# Side-chain changes in a minibinder against a helix-turn-helix protein

The starting design is an 80-residue helical minibinder that lays its first and third helices against a helix-turn-helix domain-containing protein from Chitinophagaceae.

Target sequence, possibly one domain of the full protein: MIQERLVIRAAAIAIRDAIIAHPLSKKTPSSFATELRVDRNKVLPAFKELTGTTIRRFQLERLMEAASRMLLDGMSVKEVAIECGYKDYQNNFTRGFRKVFRMGPEEWLRLQLVAKEKTKPNRDD

Starting binder sequence: SEESEAAFDEVARFYKLFKALAAIVGDEETRREYEAARRQFEEVKRRRGDSSPEQIRAMRELARELLALIEKAAEKLERR

The two are predicted to dock like this:
Amino acid sequence: MIQERLVIRAAAIAIRDAIIAHPLSKKTPSSFATELRVDRNKVLPAFKELTGTTIRRFQLERLMEAASRMLLDGMSVKEVAIECGYKDYQNNFTRGFRKVFRMGPEEWLRLQLVAKEKTKPNRDD
Amino acid sequence: SEESEAAFDEVARFYKLFKALAAIVGDEETRREYEAARRQFEEVKRRRGDSSPEQIRAMRELARELLALIEKAAEKLERR
Repeated sequence: MIQERLVIRAAAIAIRDAIIAHPLSKKTPSSFATELRVDRNKVLPAFKELTGTTIRRFQLERLMEAASRMLLDGMSVKEVAIECGYKDYQNNFTRGFRKVFRMGPEEWLRLQLVAKEKTKPNRDD
Repeated sequence: SEESEAAFDEVARFYKLFKALAAIVGDEETRREYEAARRQFEEVKRRRGDSSPEQIRAMRELARELLALIEKAAEKLERR
């Protein structure tokens, strides 16, 4: 008899690391389970036990962390939203960003740039 | 046959899972294990549709080997 618990645990690990490696991917939780040929009703709880959260929340967190880096690299909020797959829903991007960072992307970026100015070393006299 | 296709589906499932885990573990031992498993899986794929008892037994043996490799790889990742 094949040890299903082992396979489910291993699948949860593979999903976690796939999301870390490809944060811009918009795969659904069901898609991960289907591709690894595991029972969704078993892998979702295993993922939560492994990571402390759901696949969808984990995906959102990694996506918005990537979005924050794009903003710091100088991309506009609109450009970042498009890159993150929010072509038709700029407000959906802002809502997701707020879920992760507790503020909108424009406000978040402004605070990062202010913090950067305070730490610049070019204070002559 | 149903039995042959079920055995192939199981091998393919375990192979895909081990491939994903091996890429993450990344050590030399696991890489060598993955290359050996890949060669065995390519042989199984070449003979897809062969419903002989010998082929079904070969697929079942590979599935057992892959499951052991999956367990080993998962344990390595859990220790990190």

From binder helix 1, F14, L17, L21 and I24 cover a largely nonpolar strip formed by target V7, A10, A11, A14 and L36, with target D17 at one end. Binder R13 hydrogen-bonds to the backbone of target R37, which lies in a loop. From helix 3, L67 and E71 rest against target L6, A74 against target A10, and L77 and E78 against target I13. E78 also forms a salt bridge with target R9.

All structures and effects described here are computed predictions, not measurements. Each design is made from the current lead, the best design so far, and compared with it. Residues belong to the binder unless marked as the target's.

## Design 1: L77F/E78M

With L77F/E78M, predicted binding is much weaker. In the starting design, both helix 3 residues lie against target I13, and E78 pairs with target R9. The variant has no reliable placement on the target, so its contacts cannot be read. Methionine cannot form the salt bridge, and phenylalanine may fit poorly where leucine sat, but the two effects cannot be separated. The starting design remains the lead.

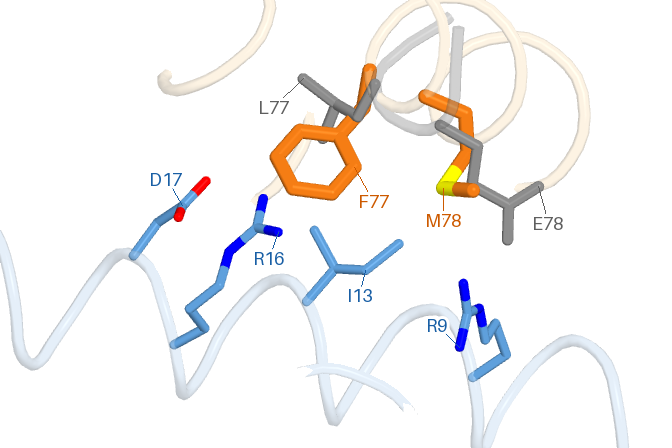
L77F/E78M laid onto the earlier pose near target R9, I13, R16 and D17, with old side chains in gray, new ones in orange and target residues in blue. These views use one predicted model apiece and draw its polar contacts as dashes; the discussion ignores those that don't recur across predictions.

## Design 2: F14L/L17I

The helix 1 changes F14L/L17I weaken predicted binding. F14 originally covers target V7, while L17 sits among target V7, A10, A11 and L36. After the changes, the binder's position is uncertain. Both new residues are still hydrophobic, which suggests a problem of shape: leucine is smaller than phenylalanine, and isoleucine branches closer to the backbone than leucine does. Neither change is kept.

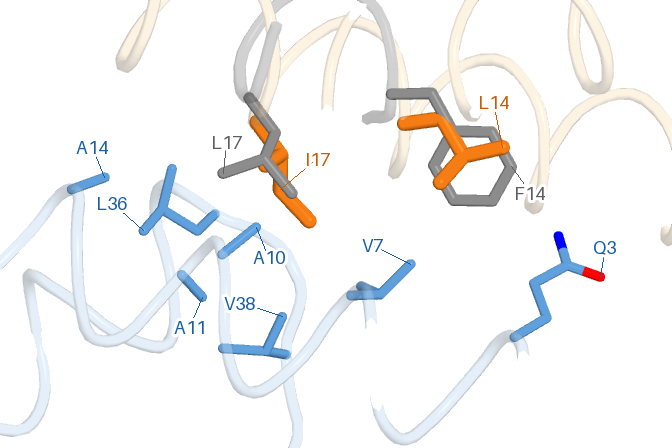
F14L/L17I near target V7, A10, A11 and L36.

## Design 3: I24F

I24F makes predicted binding much stronger. The isoleucine on helix 1 touches target A14 and D17, whereas phenylalanine reaches along the target helix to D17, A18 and A21. Nearby, L21 gains contact with target A10.

Alanines have very short side chains, so a patch of them leaves room for a large nonpolar group to approach the helix. Fuller coverage of this patch is a likely reason for the gain. This design becomes the current lead.

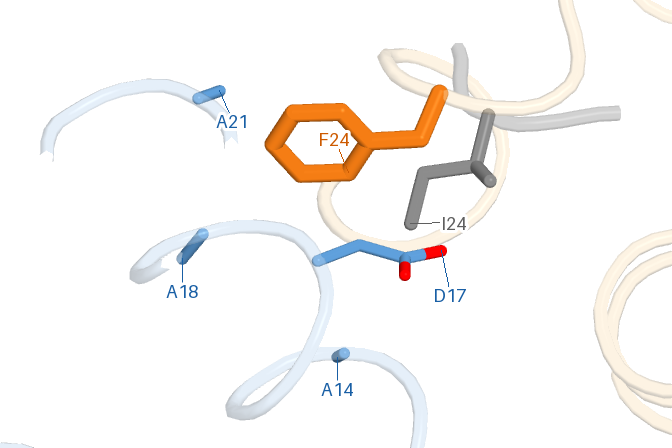
I24F beside target A14, D17, A18 and A21.

## Design 4: L17I/E78F

Predicted binding is much weaker with L17I/E78F. In the lead, L17 contacts target V7, A10 and A11, and E78 contacts target R9 and I13. No dependable arrangement emerges for the variant. Isoleucine at 17 has now appeared in two weaker designs, which casts suspicion on it, but replacing a charged glutamate with an aromatic ring could also be costly. The lead stands.

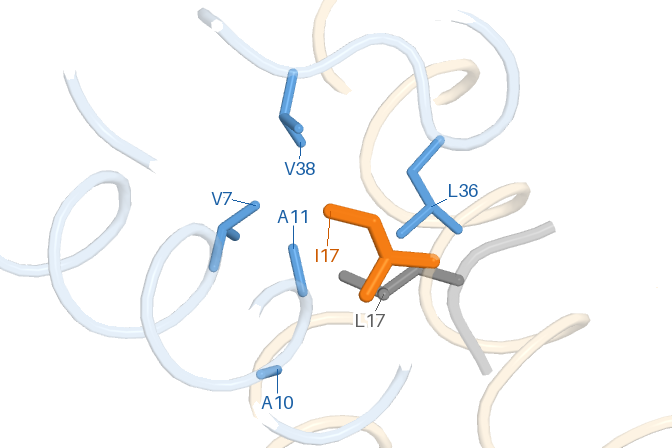
L17I among target V7, A10, A11 and L36.

## Design 5: K16Q/F24R

K16Q/F24R gives weaker predicted binding. K16 lies against target E35 and hydrogen-bonds to its backbone, although it is also near the like charge of target R37. Glutamine only grazes target E35 and L36. Arginine at 24 keeps contact with target D17 but gives up target A18 and A21. The contacts of R13 with target E4 and of L21 with target I13 also disappear.

Arginine might seem a natural partner for an aspartate, yet no salt bridge forms. Uncovering the alanines probably contributes to the loss, as may the change at 16. Both changes are dropped.

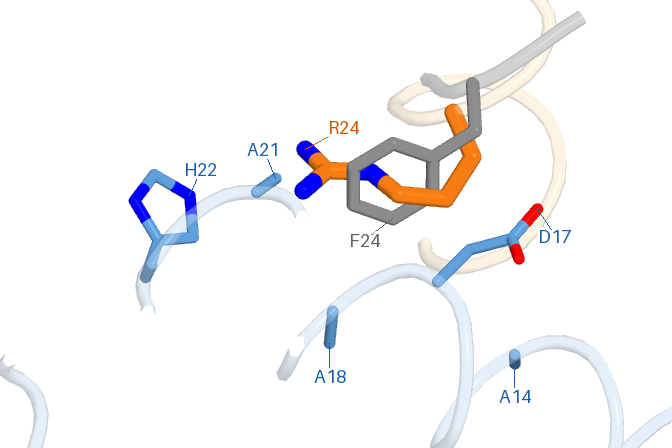
F24R beside target A14, D17, A18 and A21.

## Design 6: L17R

On its own, L17R makes predicted binding much weaker. Leucine occupies the nonpolar surface of target V7, A10 and A11, and with arginine there the binder has no well-defined site. A long, charged side chain probably finds neither room nor a compensating partner in this part of the interface. Because nothing else changes, the loss can be assigned to position 17, and the lead keeps its leucine.

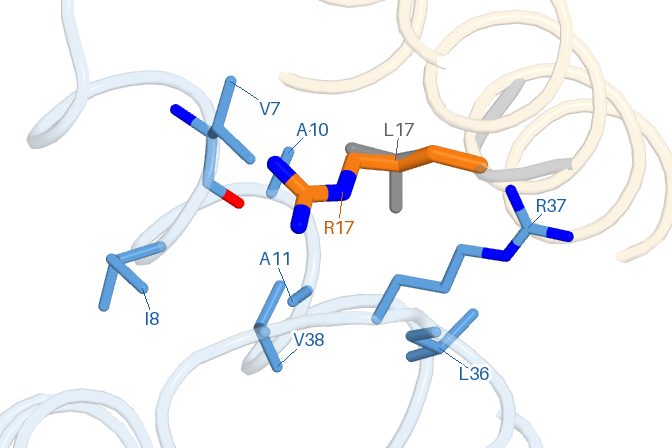
L17R laid onto the earlier pose, near target V7, A10, A11 and L36.

## Design 7: A6E/F14L

A6E/F14L leaves predicted binding about the same. Position 6 on helix 1 has no lasting contact with the target as either alanine or glutamate. Leucine at 14 only brushes target V7, which phenylalanine covers more fully. R13 loses its hydrogen bond to target R37, and L67 its contact with target L6.

The ring at 14 thus appears dispensable, which points toward L17I as the likelier cause of the loss in design 2. The lead is unchanged.

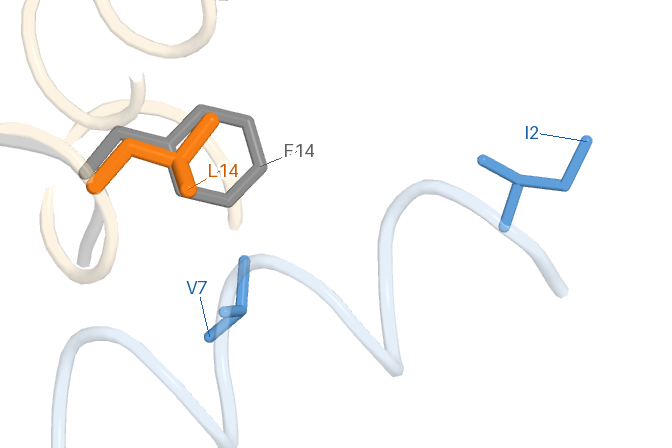
F14L near target I2 and V7.

## Design 8: E54Q

Predicted binding is essentially unchanged by E54Q. This helix 3 position makes no persistent contact with the target before or after the change. Removing a charge away from the interface would be expected to matter little, and the change is not carried forward.

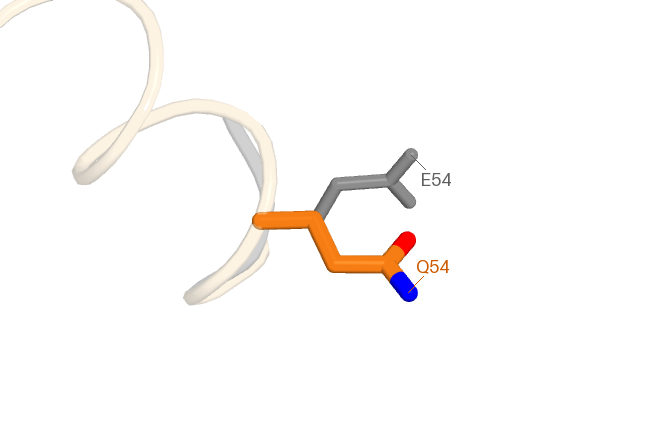
E54Q, with no target residue close enough to be drawn.

## Design 9: F14L/L77K

With F14L/L77K, predicted binding holds about level. Leucine at 14 again makes only light contact with target V7. L77 rests on target I13 and shares a backbone hydrogen bond with target R16. Lysine keeps the I13 contact and adds a salt bridge to target D17, but brings its charge close to target R16. Elsewhere, I70 takes over from L67 against target L6, and R13 loses its polar links to target E4 and R37.

The hydrocarbon stem of lysine can apparently stand in for leucine, while the gains and losses may roughly cancel. The lead stays as it is.

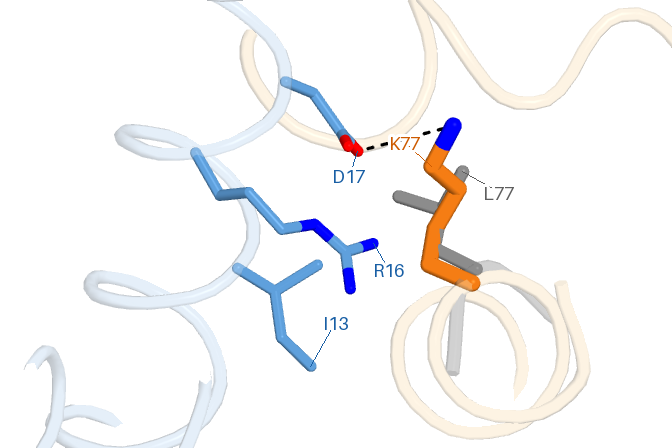
L77K beside target I13, R16 and D17.

## Design 10: F24E/K45Q

F24E/K45Q greatly weakens predicted binding. F24 spans target D17, A18 and A21, whereas K45 on helix 2 has no regular target contact. The variant cannot be placed with confidence. F24E is the more plausible cause, since it removes the nonpolar cover from the alanines and puts a negative charge near target D17. Neither change is retained.

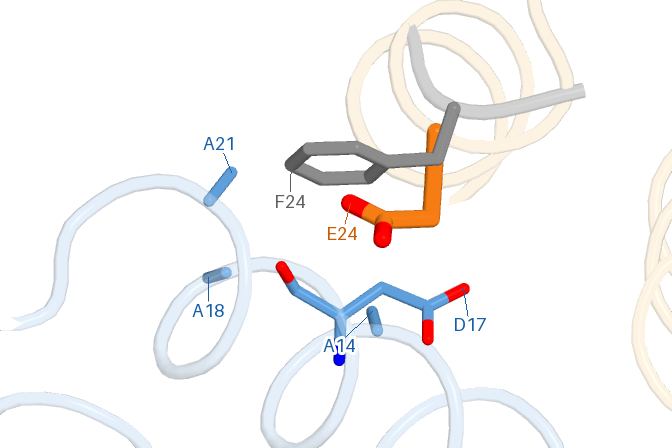
F24E laid onto the earlier pose, beside target A14, D17, A18 and A21.

## Design 11: A12D/A20M

Predicted binding is stronger with A12D/A20M. Both helix 1 alanines are only just within reach of the target, A12 near target R37 and A20 near target A14 and L36. Aspartate at 12 now forms a salt bridge with target R37, and methionine at 20 settles against target A14. In exchange, L17 loses contact with target V7 and A11, and L21 with target A10.

Each new side chain suits its surroundings, an acid beside an arginine and a flexible nonpolar chain over an alanine. Either or both may supply the gain. The pair joins I24F in the current lead.

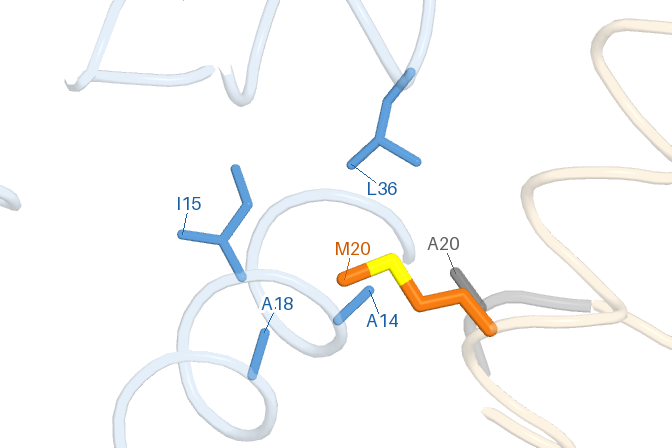
A20M near target A14, I15, A18 and L36.

## Design 12: F24L

F24L has little effect on predicted binding. In the current lead, F24 contacts target D17 and A18. Leucine keeps both and adds target A14. Elsewhere, D9 pairs with target R37, and E10 and F14 engage target Q3, while the hydrogen bonds of R13 to target R37 and L77 to target R16 are lost.

An aromatic ring is therefore not required in this background. Leucine may cover the patch better than the original isoleucine because it branches farther from the backbone. The lead keeps F24.

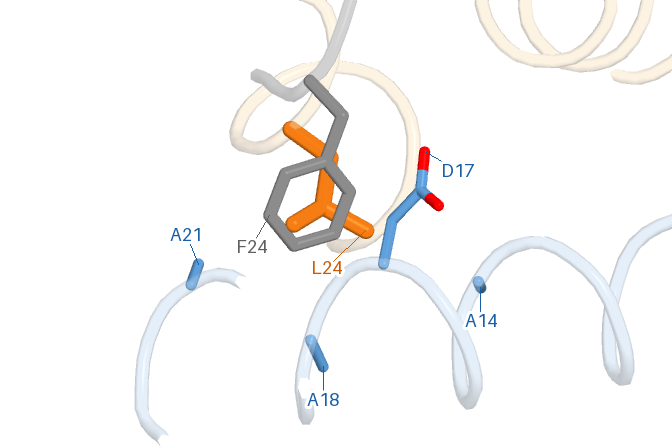
F24L beside target A14, D17, A18 and A21.

## Design 13: E78Q

After E78Q, predicted binding is about the same. The salt bridge to target R9 becomes a hydrogen bond, and contact with target I13 persists. Glutamine has nearly the shape of glutamate, so the result suggests that a polar partner for this arginine is sufficient even without a charge. E78 stays in the lead.

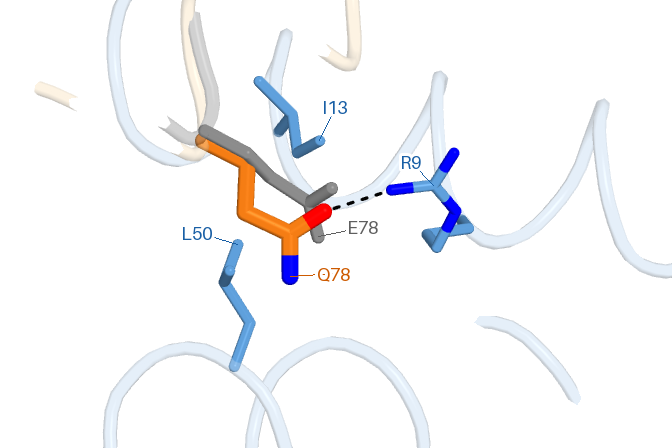
E78Q near target R9, I13 and L50.

## Design 14: R13V/E78F

R13V/E78F yields much weaker predicted binding. In the lead, R13 lies along target R37 and hydrogen-bonds to its backbone, while E78 engages target R9 and I13. The variant finds no convincing position on the target. Neither new side chain can make these polar interactions, and valine is also a poor helix former.

The R13 hydrogen bond has disappeared in other designs without a net penalty, so its loss alone is an unlikely explanation. E78F recurs in much weaker designs, though always with a second change. The pair is discarded.

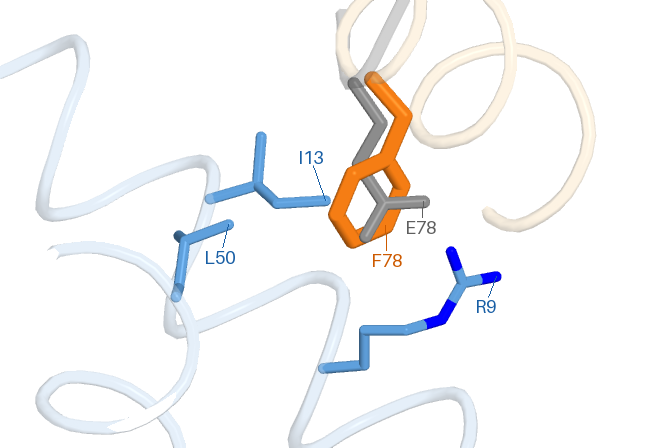
E78F laid onto the earlier pose, near target R9, I13 and L50.

## Design 15: L17D/L77F

With L17D/L77F, predicted binding is far weaker. The lead has L17 against target A10, and L77 against target I13 with a backbone hydrogen bond to target R16. The variant's binding mode is unresolved. Aspartate puts a charge at the nonpolar position where arginine was so costly, which could be enough to explain the result. Any separate effect of L77F remains unknown, and the lead stands.

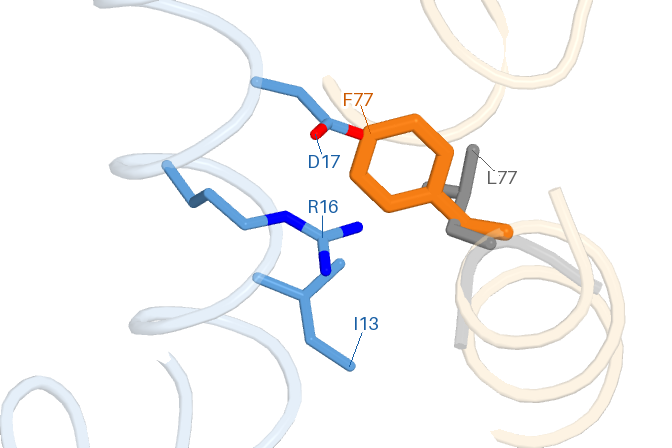
L77F laid onto the earlier pose, beside target I13, R16 and D17.

## Design 16: F14L/E75D

F14L/E75D strengthens predicted binding. As before, leucine at 14 loosens the contact with target V7. On helix 3, E75 has no consistent partner, but the shorter aspartate forms a salt bridge with target R9. F24 gains contact with target A14, and E78 loses contact with target I13.

Since F14L brings no gain in its earlier pairings, the new salt bridge is the likelier source, although E75D is not tested alone. The charge is unchanged, so its placement may be what matters. Both changes enter the current lead.

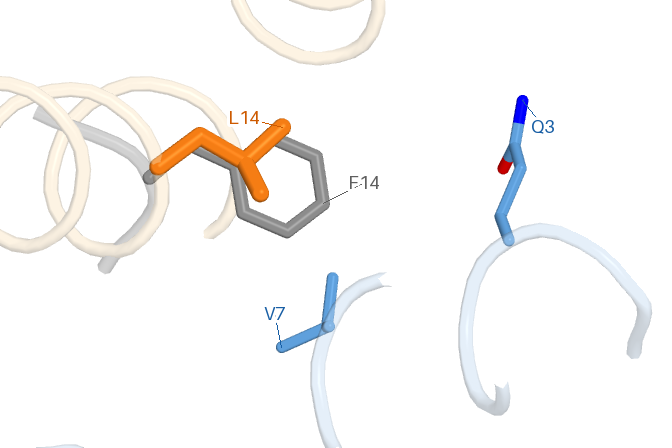
F14L near target Q3 and V7.

## Design 17: L21V/L67F

Predicted binding is much weaker with L21V/L67F. L21 on helix 1 rests against target A14, but the shorter valine only skims target A10 and A14. On helix 3, phenylalanine at 67 keeps leucine's contacts with target Q3 and L6 and adds target V7. M20 gains target L36, while F24 loses target A14 and R13 loses its hydrogen bond to target R37.

Poorer coverage of target A14 may be responsible, or the larger ring may shift the binder. Added contacts evidently do not guarantee a better fit. Neither change is kept.

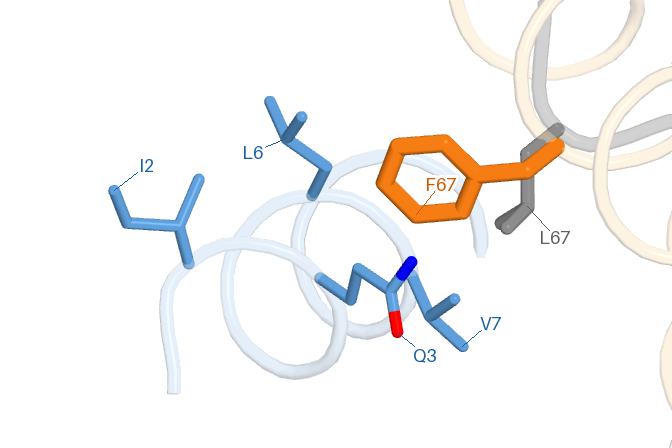
L67F near target Q3, L6 and V7.

## Design 18: R80K

R80K leaves predicted binding about where it was. The terminal arginine, just beyond helix 3, forms a salt bridge with target D17 but also lies near the positive target R16. Lysine holds no stable contact with either. Losing an attraction together with a repulsion may leave little net effect. The lead keeps R80.

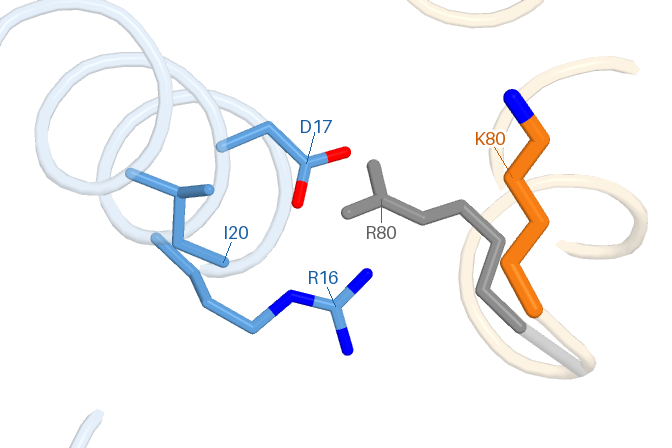
R80K near target R16, D17 and I20.

## Design 19: R80Q

Predicted binding is also little altered by R80Q. Glutamine gives up both the salt bridge to target D17 and the close approach to target R16, and makes no lasting contact of its own. With charged and neutral replacements behaving alike, this chain end appears to contribute little. The lead is retained.

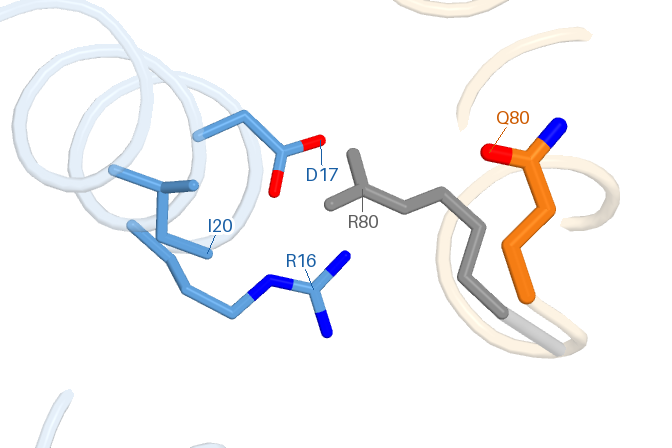
R80Q near target R16, D17 and I20.

## What the predictions favor

The best design overall is design 16, which carries A12D/F14L/A20M/I24F/E75D. Its interface is confidently modelled, and its predicted binding is much stronger than that of the starting design.

Final binder sequence: SEESEAAFDEVDRLYKLFKMLAAFVGDEETRREYEAARRQFEEVKRRRGDSSPEQIRAMRELARELLALIEKAADKLERR

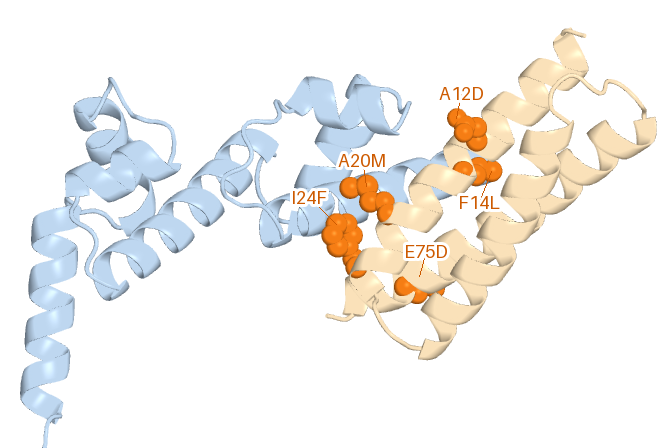
The final complex, with the target in pale blue, the binder in pale orange and side chains that differ from the start as orange spheres.

The predictions favor nonpolar side chains from binder helix 1 over the target's alanine-rich face. L17 covers target A10, M20 and L21 cover target A14, and F24 extends to target D17 and A18. Position 24 gives the clearest gain, with phenylalanine preferred to isoleucine and leucine comparable to phenylalanine. On helix 3, L67, E71, A74 and L77 complete the contact along target L6, A10 and I13.

Around this core, the predictions favor partners for the target's arginines: aspartate at 12 for target R37, aspartate at 75 for target R9, and glutamate or glutamine at 78, also for target R9. The evidence for both aspartates, as for M20, comes from paired changes. R13 adds links to target E4 and R37, while positions 6, 14, 54 and 80 tolerate the replacements tried.

The clearest thing to avoid is arginine at 17. Paired changes also argue, less directly, against aspartate or isoleucine at 17, a charge at 24, methionine at 78, phenylalanine at 77 or 78, valine at 13, and the combination of valine at 21 with phenylalanine at 67.